Client: The target is the molybdopterin synthase sulfur carrier subunit from Rhodopirellula sp.

Target sequence: MIIEVLLFAAARELTGREAVQVEVEVSTPRQHGTAGTDISASGEGESAGEESAACVRASCIRQALMQQCPELQPLLPSCRIAVDCEYVGPDARVRPGAEVALIPPVSGG

Starting nanobody, numbered sequentially: QVQLQESGGGLVQAGGSLRLSCAASGNTERLYDLGWYRQAPGKEREFVAAINRRKYPIYADSVKGRFTISRDNAKNTVYLQMNSLKPEDTAVYYCASLTPDYWGQGTQVTVSS

Co-folded model of the target and the binder:
Amino acid sequence: MIIEVLLFAAARELTGREAVQVEVEVSTPRQHGTAGTDISASGEGESAGEESAACVRASCIRQALMQQCPELQPLLPSCRIAVDCEYVGPDARVRPGAEVALIPPVSGG
Amino acid sequence: QVQLQESGGGLVQAGGSLRLSCAASGNTERLYDLGWYRQAPGKEREFVAAINRRKYPIYADSVKGRFTISRDNAKNTVYLQMNSLKPEDTAVYYCASLTPDYWGQGTQVTVSS
């Protein structure tokens, strides 16, 4: 999945770009026990109604930025990630089409 | 070069509203991230809000939900709508490019209780 990440302030300055695109591996849909040859088990029947199966975590976006945008490496640990204008933690789920931004420290200018 | 000029400051009662404007002139093609900082007497200057050319806003936690930043790229103008003002919002408000090359002169906002 390709995620566009908007770059603010020092992040834009370091890259010379207002946004970057990073490739992030999409989350796998099944996360149940791997044990068991349970015949009545959840063969497939996955219901992906609400939270969509095609999501990535914010930490995966940060890691993709670290790997694919080396100019950002010194800055990334101090940056926050925003999704749809809300700062998020590393476990936040990010849908395709969400607005993602990388926000470096902005205090004091 | 670029000049940033603030307007709209003044005196307002707590709970009131003000709208600040910042007009950019000159070579504005490098104005990617524009925003507002503020400095109260005896305090360090602090970030308030910023908005990029794609109109994506960011806010300091202290003003989120009360302030709204917006931008008119055709006029090279950024706006800060300040609602539910508190005495703690009293400060000189500066328009700035987040790239550190350009600052306005500041406009005073005073919130009386």

Consultant: All structures and binding effects here are computed estimates, untested by experiment.

Client: What's the verdict on p.Asp33Ile with p.Ile58Phe?

Consultant: Unfavourable, with much weaker predicted binding. The binder's Asp33, in CDR1, forms a salt bridge with target Arg12, hydrogen-bonds to the Ala9 backbone and rests against Phe8. Its Ile58, in CDR2, lies against target Phe8 and Ile103. The variant has no reliable pose. Isoleucine cannot supply aspartate's polar bonds, and phenylalanine may crowd position 58, but either could be responsible.

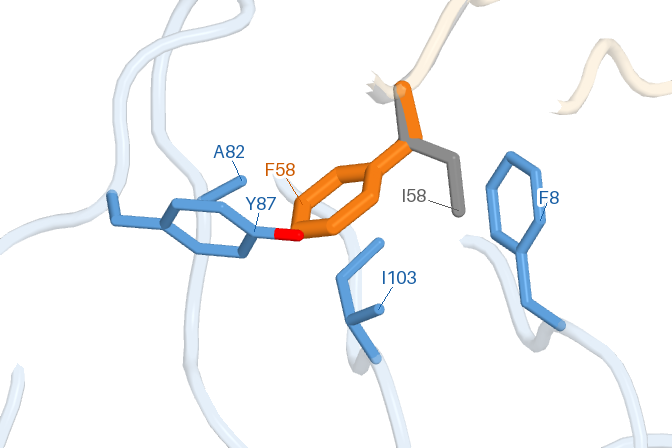
p.Ile58Phe overlaid on the earlier pose near target Phe8, Tyr87 and Ile103, with the old side chain gray, the new one orange and target residues blue. Dashes in these pictures mark polar contacts in a single prediction; the description keeps to bonds found in a majority of the models.

Client: After p.Tyr32Glu, does the binder bind the target more or less avidly?

Consultant: Far less avidly, the model suggests. The binder's Tyr32, in CDR1, lies against target Arg12 and Glu18, and with glutamate no dependable pose emerges. Losing the ring's broad surface probably hurts, and Glu18 may repel the new charge.

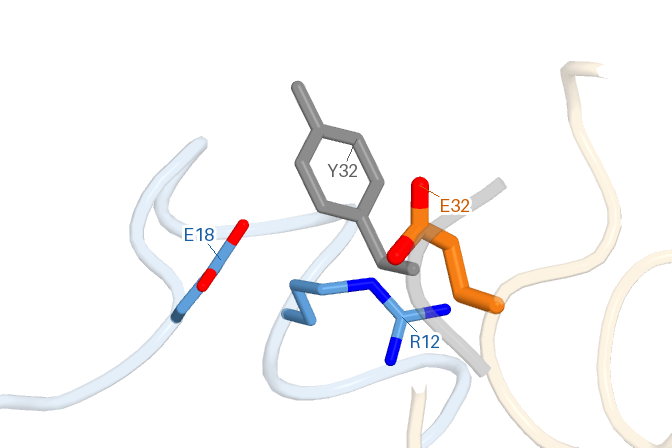
p.Tyr32Glu beside target Arg12 and Glu18.

Client: Hypothetically, would p.Thr99Met make this binder worse at binding or better?

Consultant: Better, by prediction. The binder's Thr99, in CDR3, touches only target Glu13. Methionine keeps that contact, reaches Ala9 and Ala10, and hydrogen-bonds through its backbone to Arg12. Binder Arg30 also gains a salt bridge to Glu13. A longer, flexible, nonpolar side chain seems to suit this helical patch. This variant becomes the template.

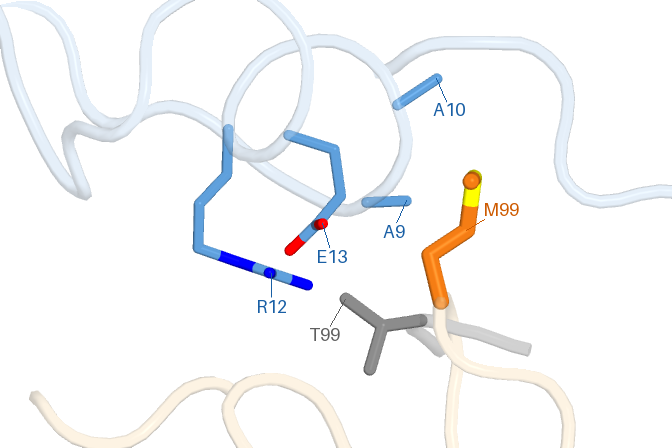
p.Thr99Met with target Ala9, Ala10, Arg12 and Glu13.

Client: What's the verdict on p.Tyr56Gln?

Consultant: Unfavourable: predicted binding falls sharply. The binder's Tyr56, in CDR2, nestles among target Leu6, Phe8, Cys85, Glu99 and Ala101, and hydrogen-bonds to the Cys85 backbone. Glutamine yields no convincing pose, presumably because a slim polar chain cannot fill this largely nonpolar pocket.

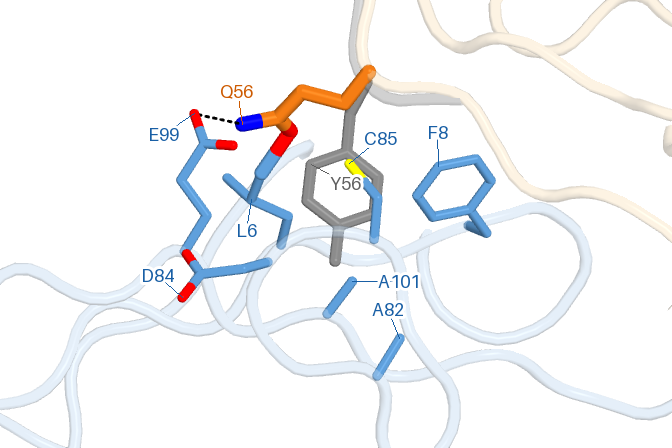
p.Tyr56Gln among target Leu6, Phe8, Cys85, Glu99 and Ala101.

Client: With p.Tyr32Glu and p.Asp33Phe, is binding more or less avid?

Consultant: Much less avid, as modelled, and the binder cannot be placed reliably. Both binder residues that meet target Arg12 change. Glu32 is already very costly alone, so this says little about Phe33, although phenylalanine cannot form a salt bridge.

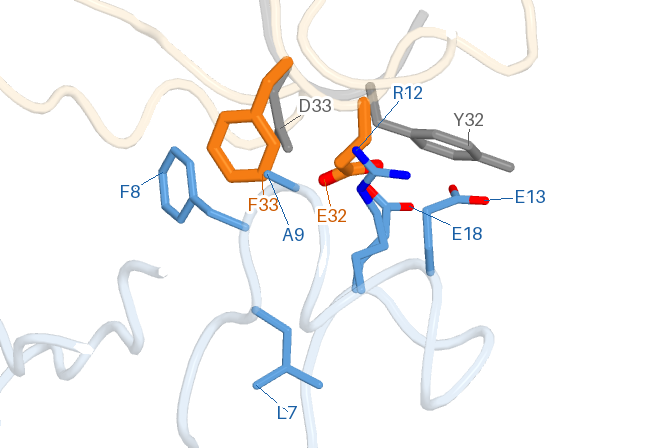
p.Tyr32Glu and p.Asp33Phe overlaid on the earlier pose near target Phe8, Ala9, Arg12 and Glu18.

Client: Would p.Tyr32Gln with p.Asp33Trp make it worse or better?

Consultant: Far worse, in the prediction, again without a trustworthy pose. Glutamine avoids a negative charge beside target Glu18 but still gives up the ring, while tryptophan puts bulk where a small acid meets Arg12. Their effects cannot be separated.

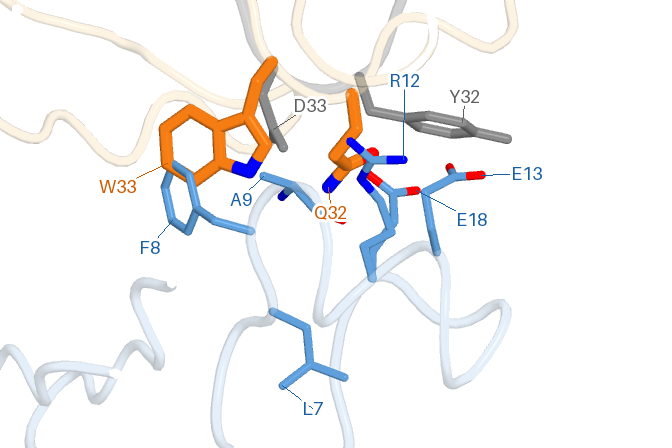
p.Tyr32Gln and p.Asp33Trp overlaid on the earlier pose near target Phe8, Ala9, Arg12 and Glu18.

Client: What's the verdict on p.Asp33Glu with p.Pro57Tyr?

Consultant: Favourable: predicted binding improves. The binder's Glu33 keeps aspartate's contacts with target Phe8, Ala9 and Arg12, and its Tyr57, in CDR2, touches Cys85 as proline does. Nearby, binder Tyr56 gains contact with target Ala82, including a hydrogen bond to its backbone, and binder Ile58 trades target Phe8 for Tyr87. The longer acid or the removal of rigid proline may let CDR2 settle differently, but neither earns the credit alone. Both enter the template.

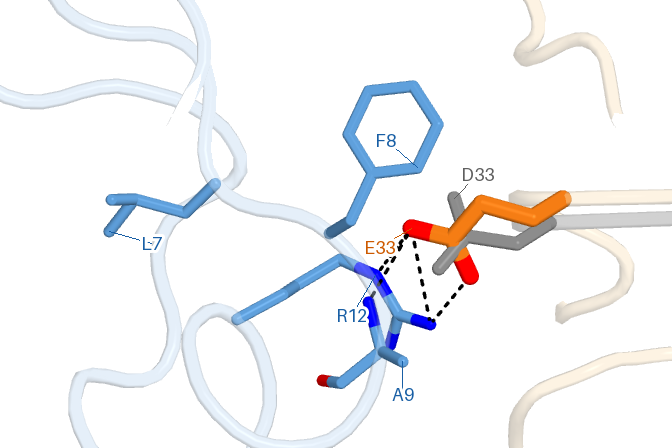
p.Asp33Glu with target Phe8, Ala9 and Arg12.

Client: After p.Leu98Ile and p.Met99Trp, does it bind more or less avidly?

Consultant: Far less avidly, the prediction says. The binder's Leu98, in CDR3, only grazes target Phe8, Ala9 and Val106, and isoleucine grazes just the last two. Trp99 keeps methionine's contacts except Ala10, while binder Glu33 gains contact with Ala9. A rigid ring or altered branching may fit poorly, but such small contact changes hardly explain so large a drop.

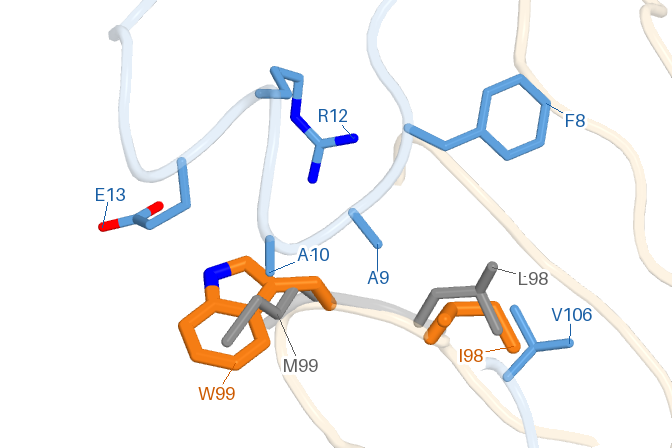
p.Leu98Ile and p.Met99Trp near target Ala9, Ala10, Glu13 and Val106.

Client: Would p.Glu33Asn with p.Tyr56Arg make it worse or better?

Consultant: Much worse, according to the model, which finds no credible pose. Asparagine lacks the charge that pairs with target Arg12, and arginine brings a charge into the pocket lined by target Leu6 and Phe8. Either could be enough.

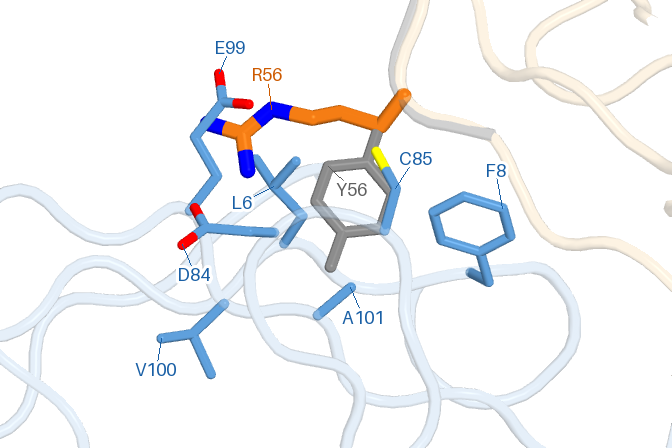
p.Tyr56Arg overlaid on the earlier pose near target Leu6, Phe8, Cys85 and Glu99.

Client: What's the verdict on p.Tyr57Arg with p.Leu98Gln?

Consultant: Unfavourable, with a large predicted loss and no reliable pose. The binder's Tyr57 touches only target Cys85, and its Leu98 merely brushes Phe8, Ala9 and Val106, so the contacts offer little explanation. More polar side chains may suit these nonpolar neighbours poorly, or disturb the binder's own loops.

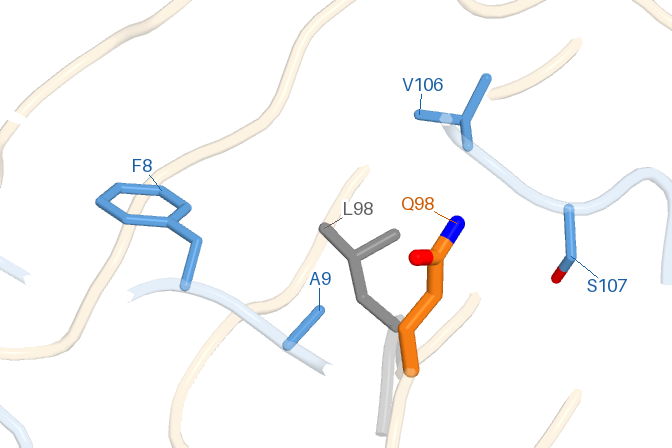
p.Leu98Gln near target Phe8, Ala9 and Val106.

Client: After p.Tyr32Phe, is binding more or less avid?

Consultant: Apparently neither; predicted binding is about the same. The binder's Phe32 lies against target Arg12 and Glu18 just as tyrosine does. Given the glutamate result, the ring seems to matter and the hydroxyl little. The template keeps Tyr32.

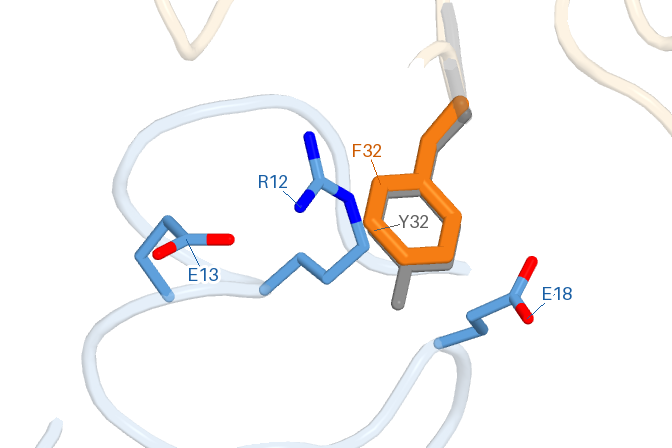
p.Tyr32Phe beside target Arg12 and Glu18.

Client: Hypothetically, would p.Arg54Tyr make it worse or better?

Consultant: Far worse, as computed. In the starting design, the binder's Arg54, in CDR2, forms a salt bridge with Glu4 and touches Leu6, both on a target strand. Tyrosine gives no dependable pose, perhaps because it lacks arginine's charge and flexible reach.

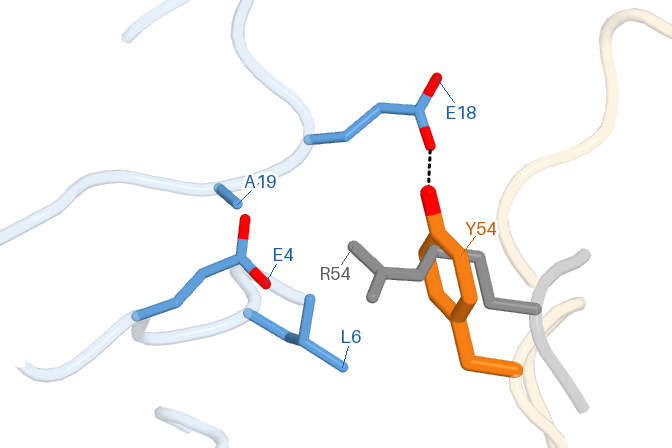
p.Arg54Tyr near target Glu4 and Leu6.

Client: What's the verdict on p.Tyr56Phe with p.Tyr57Leu?

Consultant: Neutral. Predicted binding is essentially unchanged. The binder's Phe56 loses tyrosine's hydrogen bonds to the backbone of target Ala82, Cys85 and Glu99, but keeps the packing and adds Val100. Its Leu57 still touches Cys85. Both replacements could be harmless, or they could cancel out. The template stays.

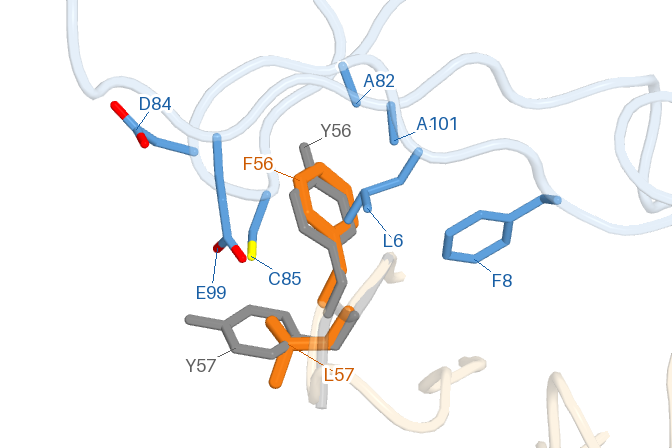
p.Tyr56Phe and p.Tyr57Leu near target Leu6, Phe8, Ala82 and Cys85.

Client: After p.Tyr56Phe alone, does it bind more or less avidly?

Consultant: More avidly, the prediction indicates. The binder's Phe56 still sits among target Leu6, Phe8, Ala82, Cys85, Glu99 and Ala101, without the hydrogen bonds. Those bonds may not repay the cost of stripping water from a hydroxyl in this pocket. The comparison also suggests that Leu57 offsets the gain in the previous variant. Phe56 joins the template, alongside Tyr57.

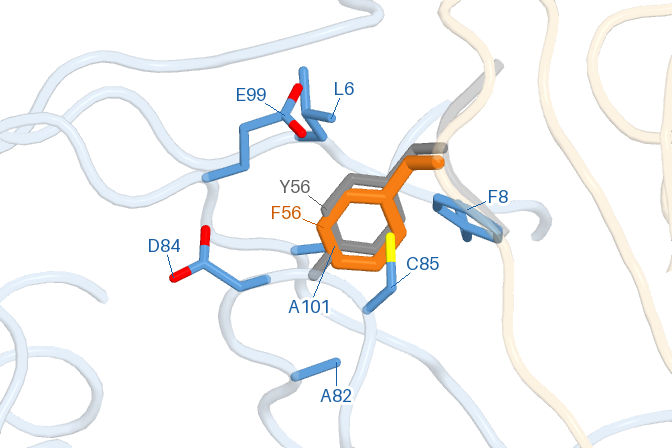
p.Tyr56Phe among target Leu6, Phe8, Ala82, Cys85 and Ala101.

Client: Would p.Phe56Ile make it worse or better?

Consultant: Much worse, by prediction. The binder's Ile56 still touches target Leu6, Phe8, Cys85 and Glu99, but loses Ala82 and Ala101. Being nonpolar seems insufficient: the pocket appears to need a ring's length and flat shape.

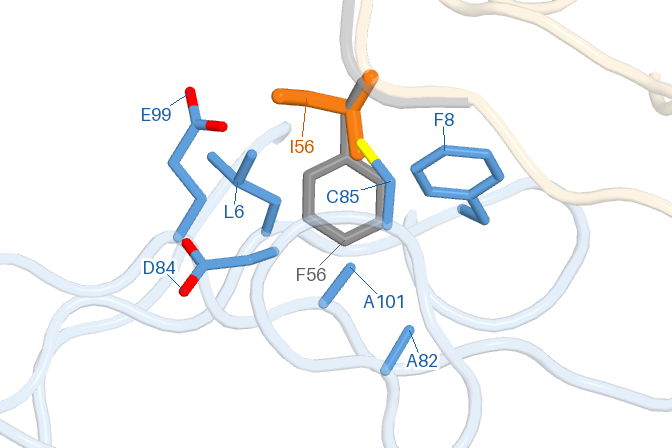
p.Phe56Ile among target Leu6, Phe8, Ala82, Cys85 and Ala101.

Client: What's the verdict on p.Asn52Tyr?

Consultant: Unfavourable, with far weaker predicted binding. The binder's Asn52, in CDR2, touches target Phe8, and tyrosine also reaches Ile103. Binder Glu33 gains target Ala9, and binder Ile58 gains Cys85 and Glu86. However, binder Tyr32 loses target Glu18, and the framework's Tyr37 and Phe47 lose target Gly108 and Val106, respectively. The larger ring may shift the whole binder, gaining local contacts at the expense of distant ones.

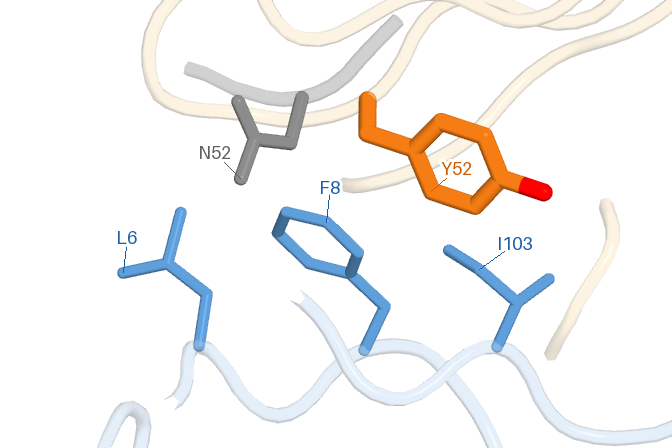
p.Asn52Tyr near target Leu6, Phe8 and Ile103.

Client: Which design comes out best overall?

Consultant: The template carrying p.Asp33Glu, p.Tyr56Phe, p.Pro57Tyr and p.Thr99Met. It is predicted to bind far better than the starting design, with a confidently modelled interface.

Final sequence: QVQLQESGGGLVQAGGSLRLSCAASGNTERLYELGWYRQAPGKEREFVAAINRRKFYIYADSVKGRFTISRDNAKNTVYLQMNSLKPEDTAVYYCASLMPDYWGQGTQVTVSS

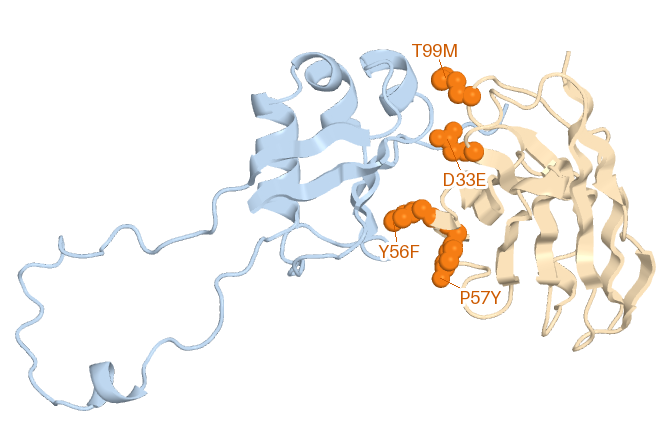
The whole final complex, with the target pale blue, the binder pale orange and the side chains that differ from the start as orange spheres.

Client: What does this target want from a binder?

Consultant: The predictions favour an aromatic ring at binder position 56, preferably phenylalanine, in the pocket around target Leu6, Phe8 and Ala101. Around target Arg12, they favour a ring at 32, an acid at 33 and methionine at 99. Every variant lacking that acid fares badly, though each carries a second replacement.

They also favour keeping the binder's small Asn52, its Tyr57 against target Cys85, and its Arg54, which touches target Leu6 but lacks the Glu4 salt bridge in the final model. Further support, never varied here, comes from salt bridges joining binder Arg53 and Lys64 to target Glu18 and Glu86, and from binder Tyr37, Arg45 and Phe47 along the target's tail.

They argue against glutamate at binder position 32, tyrosine at 52 or 54, and glutamine or isoleucine at 56. Arginine at 56 or 57, phenylalanine at 58, replacements of Leu98 and tryptophan at 99 are also suspect, but appear only in combinations.